Target, a DUF3718 domain-containing protein from Colwelliaceae: MNTFKLFTTTAMTCSVLSIVSFSSYAMDKHIETALIDVCKSTLTNNVTKYQKTADSYNLRNKIVAMKVMCNGEDIITFAQKYGANKTAARLEGSISGKVNIIDVAAIEKINVNFQL

Starting binder, a nanobody (VHH): EVQLVESGGGVVQPGGSLRLSCAASGFTVSDSALYWYRQAAGIERELIAYIIGIDIINYVDSVKGRFTISRDNSENTMYLQMNSLRAEDTGLYYCARIGLIFDDDPLKLVPETHWGQGTLVTVSS

The site is largely helical. The binder's CDR1 and CDR2 meet target Thr33, Asp37 and the stretch from Thr48 to Tyr57, forming salt bridges with Lys49 and Lys52. CDR3 lays nonpolar side chains against target His30, Ile31, Leu59, Ile63 and Ile110. Numbering is sequential along each chain and follows no antibody scheme. Every structure and binding effect here is computed, not measured.

## Ile98 to Val

The binder with Ile98 to Val in CDR3 is a stronger predicted hit than the starting design. Valine keeps the packing against target His30 and adds Tyr57. Binder Thr113 also engages target His30, and binder Tyr35 reaches target Thr33, although binder Ile56 and Leu100 give up contacts. The shorter branched side chain may let its neighbours settle closer. This mutant becomes the incumbent, the design on which further changes are made.

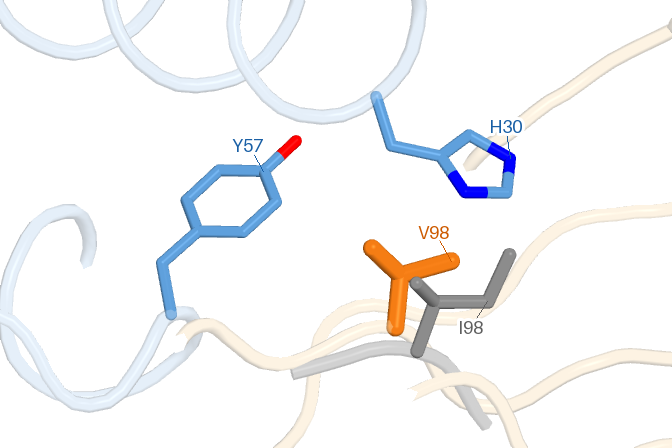
Ile98 to Val beside target His30 and Tyr57, with the old side chain gray, the new one orange and target residues blue. The close-ups each come from a single predicted structure, whose polar contacts are dashed; the text follows the consensus of the predictions, so the two can differ.

## Val98 to Asn and Leu100 to Tyr

The variant with Val98 to Asn and Leu100 to Tyr is expected to bind far less tightly than the incumbent. In CDR3, Val98 lies against target His30 and Tyr57, and Leu100 against target Ile31 and Leu59. The mutant has no reliable pose. Added polarity or bulk could spoil this packing, but the two changes cannot be separated, and both are dropped.

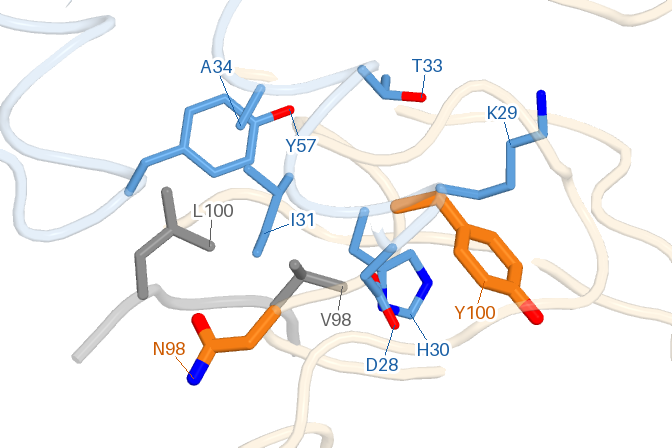
Val98 to Asn and Leu100 to Tyr, laid onto the earlier pose near target His30, Ile31 and Tyr57.

## Ile52 to Leu

With Ile52 to Leu in CDR2, the complex is predicted to be much less stable. Leucine still touches target Asp37 but loses Tyr57. Binder Asp31 also loses its salt bridge to target Lys52, and binder Ile54 leaves target Thr48 and Lys52. Since the side chains are isomers, the position of the branch probably matters for seating the loop. Ile52 stays.

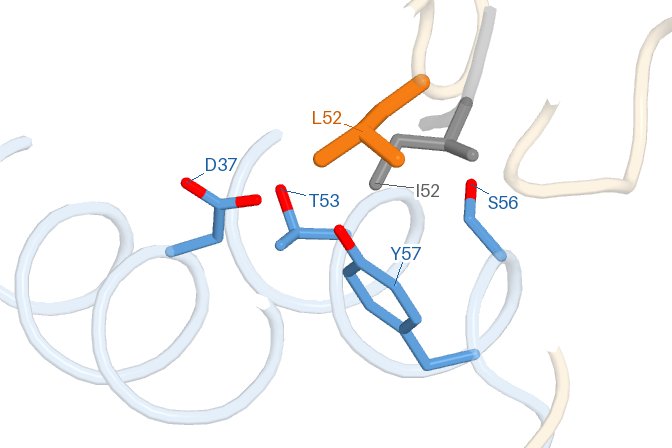
Ile52 to Leu among target Asp37, Thr53, Ser56 and Tyr57.

## Leu109 to Tyr

The binder with Leu109 to Tyr in CDR3 is a far weaker predicted hit than the incumbent. Leucine rests on target Leu59 and Ile110, whereas the mutant cannot be placed with confidence. This aliphatic patch may have no room for a rigid ring with a polar tip. The change is dropped.

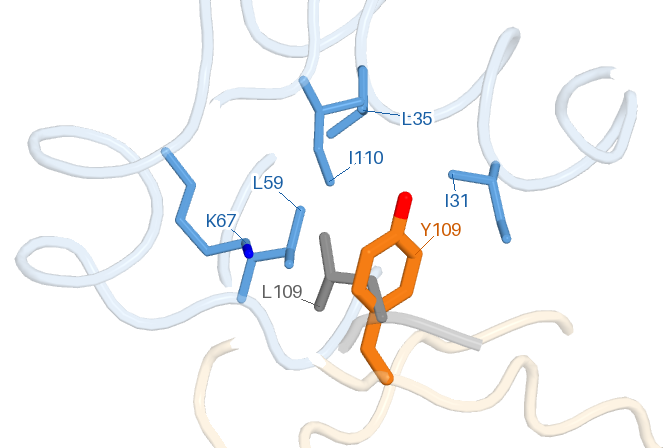
Leu109 to Tyr with target Leu35, Leu59, Lys67 and Ile110.

## Asp31 to Ser

The Asp31 to Ser variant is expected to bind much less tightly than the incumbent. This CDR1 aspartate pairs with target Lys52, and without it no dependable binding geometry emerges. Serine is shorter and neutral, so it plausibly offers less to a lysine-bearing surface, though an effect on loop shape is also possible. Asp31 is retained.

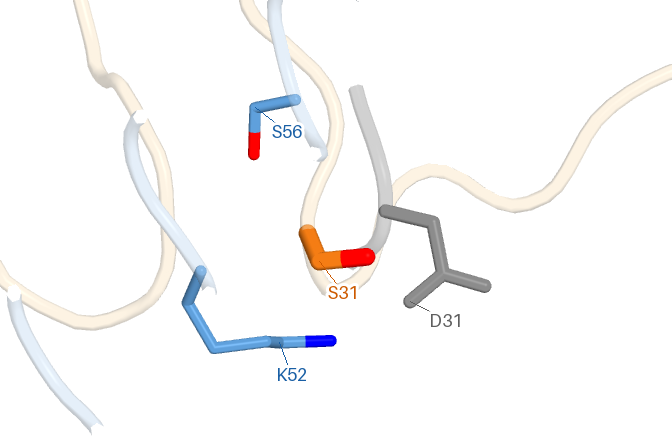
Asp31 to Ser, laid onto the earlier pose beside target Lys52 and Ser56.

## Pro111 to Trp

If the binder acquires Pro111 to Trp in CDR3, the modelled complex is far less stable. Proline fits against target Asp28 and Ile31, while the mutant's placement is uncertain. Tryptophan adds considerable bulk and removes a backbone restraint, and either could upset the loop. The incumbent stands.

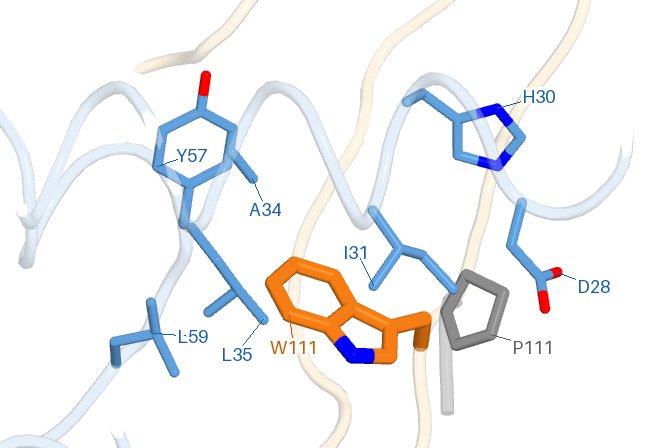
Pro111 to Trp with nearby target residues, including Asp28, His30 and Ile31.

## Asp31 to Gly and Tyr35 to Phe

The binder with Asp31 to Gly and Tyr35 to Phe, both in CDR1, is a much weaker predicted hit than the incumbent. The changes remove the carboxylate that pairs with target Lys52 and the hydroxyl of a tyrosine that hydrogen-bonds to target Tyr57. No trustworthy pose remains. Losing Asp31 could be enough, so the hydroxyl's worth is unresolved. Neither change is kept.

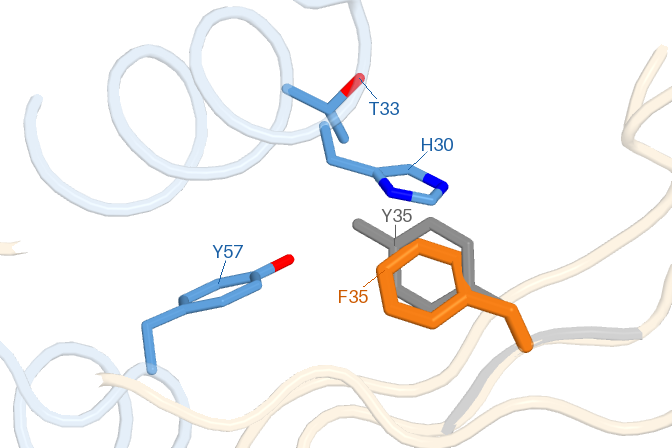
Tyr35 to Phe, laid onto the earlier pose near target His30, Thr33 and Tyr57.

## Ser32 to Ala and Gly99 to Gln

The variant with Ser32 to Ala in CDR1 and Gly99 to Gln in CDR3 is expected to bind more tightly than the incumbent. Position 32 only grazes target Ser56 either way. Glutamine supplies a side chain that packs against target Asn58, which glycine hardly reaches, and binder Leu100 regains a backbone hydrogen bond to that residue. Other contacts around target Asp37, Ser56 and Tyr57 are traded or lost. Gln99 offers the more visible explanation, but neither change is tested alone. Both enter the incumbent.

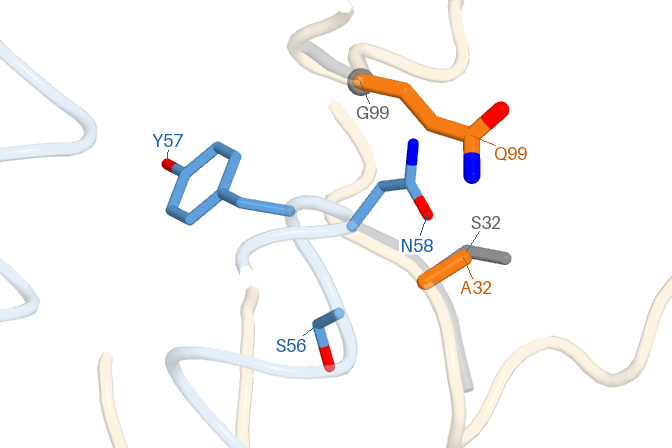
Ser32 to Ala and Gly99 to Gln beside target Ser56, Tyr57 and Asn58.

## Val98 to Pro

With Val98 to Pro, the complex is predicted to be far less stable. Valine leans on target His30, but the mutant finds no convincing pose. Proline lacks an amide hydrogen and restricts the backbone, which may distort the base of CDR3. Val98 stays.

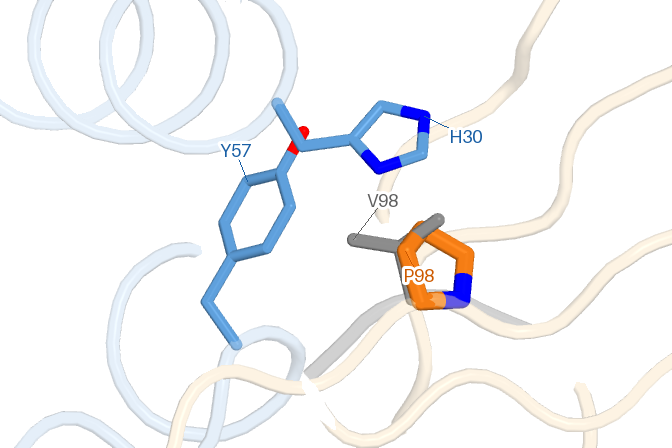
Val98 to Pro, laid onto the earlier pose by target His30 and Tyr57.

## Ile54 to Gly

The binder with Ile54 to Gly in CDR2 is predicted to be a hit comparable to the incumbent. Isoleucine covers target Thr48, Lys49 and Lys52, whereas glycine just brushes Lys52, and the salt bridges from binder Asp31 and Asp55 disappear. New contacts may compensate: binder Ala33 packs and hydrogen-bonds with target Ser56, and binder Tyr35 packs against target Tyr57. Neither bridge seems indispensable in this setting. The incumbent keeps Ile54.

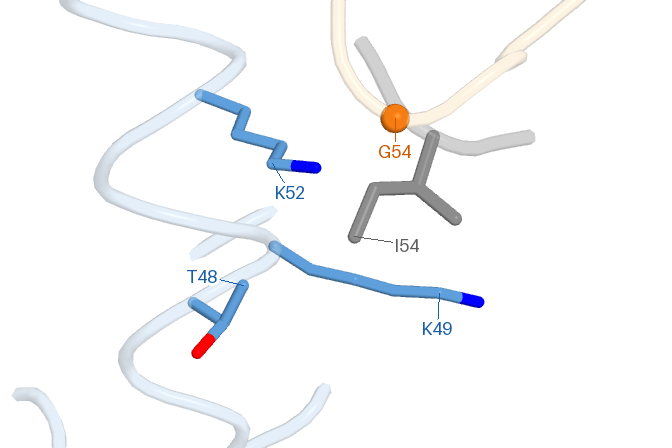
Ile54 to Gly facing target Thr48, Lys49 and Lys52.

## Asp31 to Ser and Val98 to Gly

The variant with Asp31 to Ser and Val98 to Gly is expected to bind far less tightly than the incumbent. It gives up the charge facing target Lys52 and the side chain against target His30, and it cannot be positioned reliably. Ser31 alone is very costly in an earlier mutant, so this says little about Gly98. Both changes are dropped.

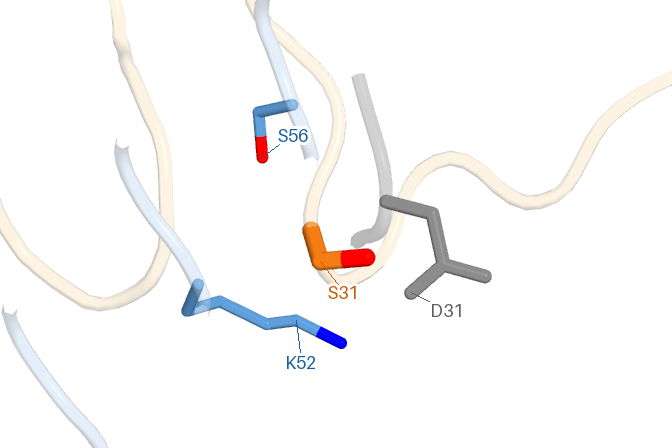
Asp31 to Ser, superimposed on the earlier pose with target Lys52 and Ser56.

## Asp55 to Glu

If the binder acquires Asp55 to Glu in CDR2, the modelled complex is less stable. Glutamate keeps the charge but loses the salt bridge to target Lys49 and finds no lasting partner. Binder Ile56 also leaves target Asp37. The longer side chain may fit the loop poorly, since other mutants lose these contacts without a penalty. Asp55 is retained.

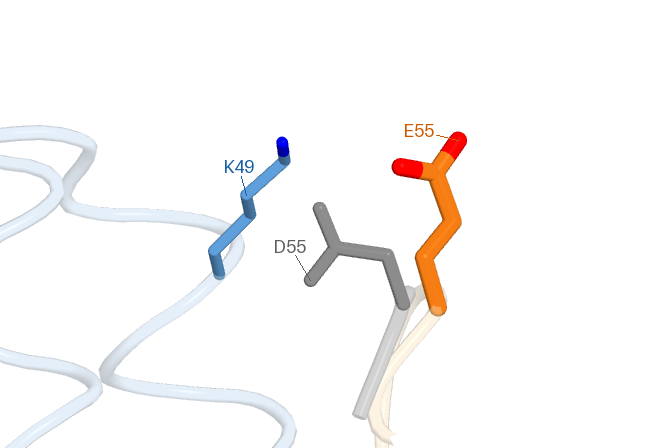
Asp55 to Glu near target Lys49.

## Val98 to His

The binder with Val98 to His is a weaker predicted hit than the incumbent. Histidine preserves the packing with target His30 and adds a hydrogen bond to it, so the contacts do not explain the decline. Burying a larger, polar ring may cost more than the bond returns. Valine stays.

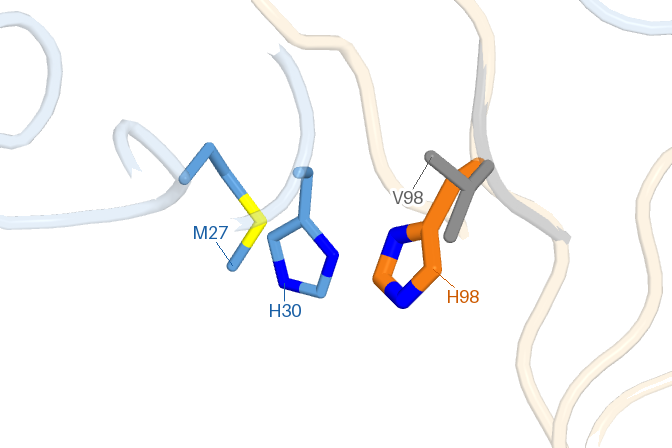
Val98 to His near target Met27 and His30, with the old binder laid onto the new pose.

## Ile56 to Asp

The Ile56 to Asp variant is expected to bind about as well as the incumbent. This CDR2 isoleucine touches target Asp37 and Thr53. Aspartate makes no persistent contact, and neighbouring Asp55 loses its bridge to target Lys49. Binder Tyr35 and Val98 gain packing against target Tyr57, perhaps balancing the losses. The change is not carried forward.

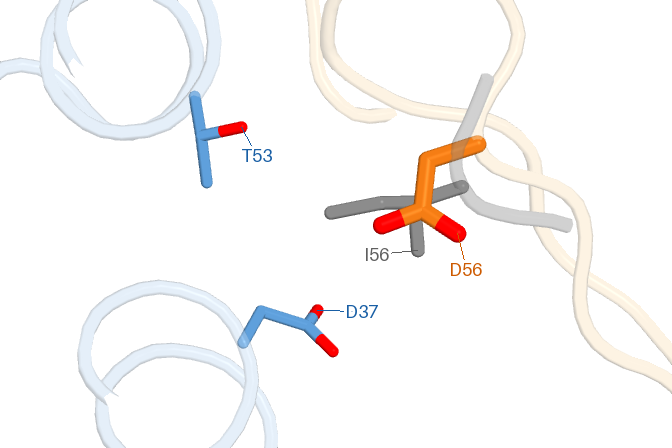
Ile56 to Asp beside target Asp37 and Thr53.

## Pro106 to Thr

With Pro106 to Thr in CDR3, the complex is predicted to be more stable. Neither residue holds a steady contact with the target. Elsewhere, binder Tyr35 and Val98 gain packing against target Tyr57, while binder Ile52 leaves target Ser56. The benefit appears indirect, possibly because a freer backbone lets CDR3 seat better. This mutant becomes the incumbent.

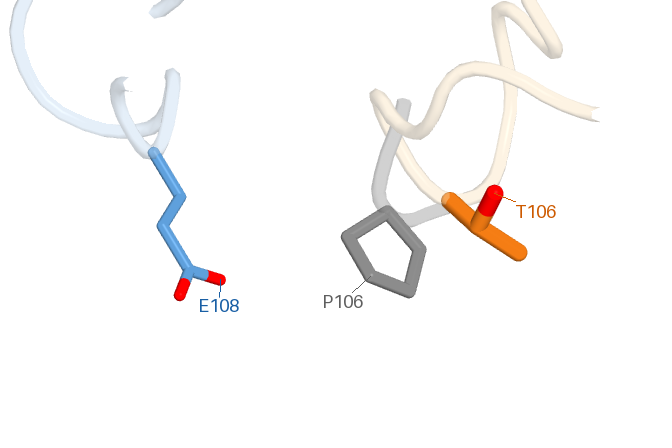
Pro106 to Thr with target Glu108.

## Asp31 to Asn and Tyr50 to Pro

The binder with Asp31 to Asn in CDR1 and Tyr50 to Pro in CDR2 is a far weaker predicted hit than the incumbent. Neutral asparagine loses the bridge to target Lys52 and only skims target Asp55 and Ser56. Tyrosine packs against target Thr33 and Asp37 and hydrogen-bonds to the latter, which proline scarcely reaches. Binder Ile54, Ile56 and Thr113 lose contacts too. Either change could be responsible, and neither is kept.

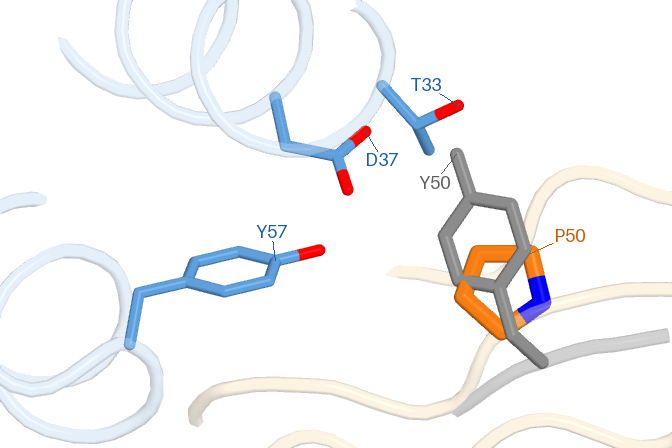
Tyr50 to Pro facing target Thr33, Asp37 and Tyr57.

## Ile54 to Leu

The Ile54 to Leu variant is expected to bind about as tightly as the incumbent. Leucine covers target Thr48, Lys49 and Lys52 just as isoleucine does. Together with the glycine mutant, this suggests a tolerant position. The incumbent is unchanged.

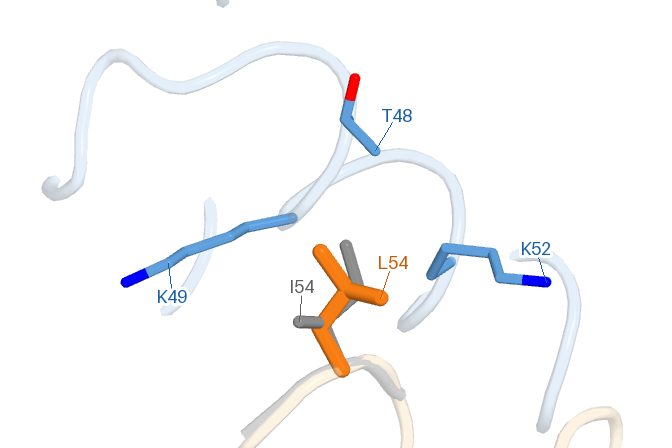
Ile54 to Leu by target Thr48, Lys49 and Lys52, with the old binder laid onto the new pose.

## What the target favors

The best design overall carries Ser32 to Ala, Ile98 to Val, Gly99 to Gln and Pro106 to Thr. It is predicted to bind far better than the start, with a confidently modelled interface.

Its sequence: EVQLVESGGGVVQPGGSLRLSCAASGFTVSDAALYWYRQAAGIERELIAYIIGIDIINYVDSVKGRFTISRDNSENTMYLQMNSLRAEDTGLYYCARVQLIFDDDTLKLVPETHWGQGTLVTVSS

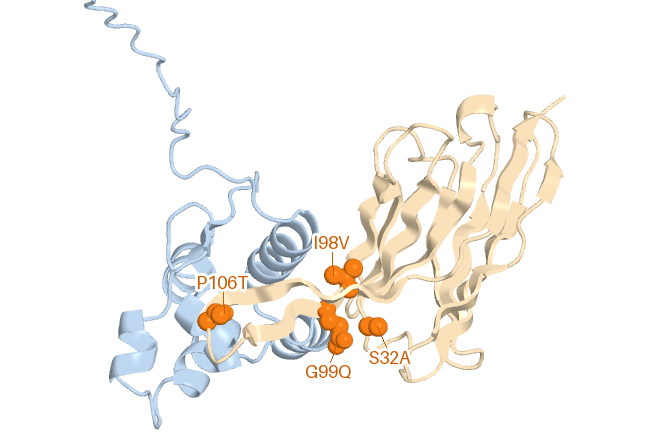
The whole final complex, with the target pale blue, the binder pale orange and side chains that differ from the start as orange spheres.

The predictions favor a CDR3 that fits closely over target His30, Ile31, Tyr57 and Leu59. Binder position 98 does best with a small branched side chain, valine outranking isoleucine, histidine and proline. Leu109 and Pro111 are strongly preferred to the large aromatics tried. Leu100 packs in the same region, though it is never changed alone. Ala32 and Gln99 are favored as a pair, and threonine is favored over proline at 106.

In the binder's CDR1 and CDR2, the predictions favor short acidic side chains at 31 and 55, opposite target Lys52 and Lys49, and isoleucine at 52. Binder Tyr35 and Tyr50 supply both packing and hydrogen bonds, although the case for keeping them rests on double mutants. Positions 54 and 56 tolerate the replacements tried. The changes to avoid are removing Asp31, crowding the CDR3 contacts, and the seemingly conservative swaps to leucine at 52 or glutamate at 55.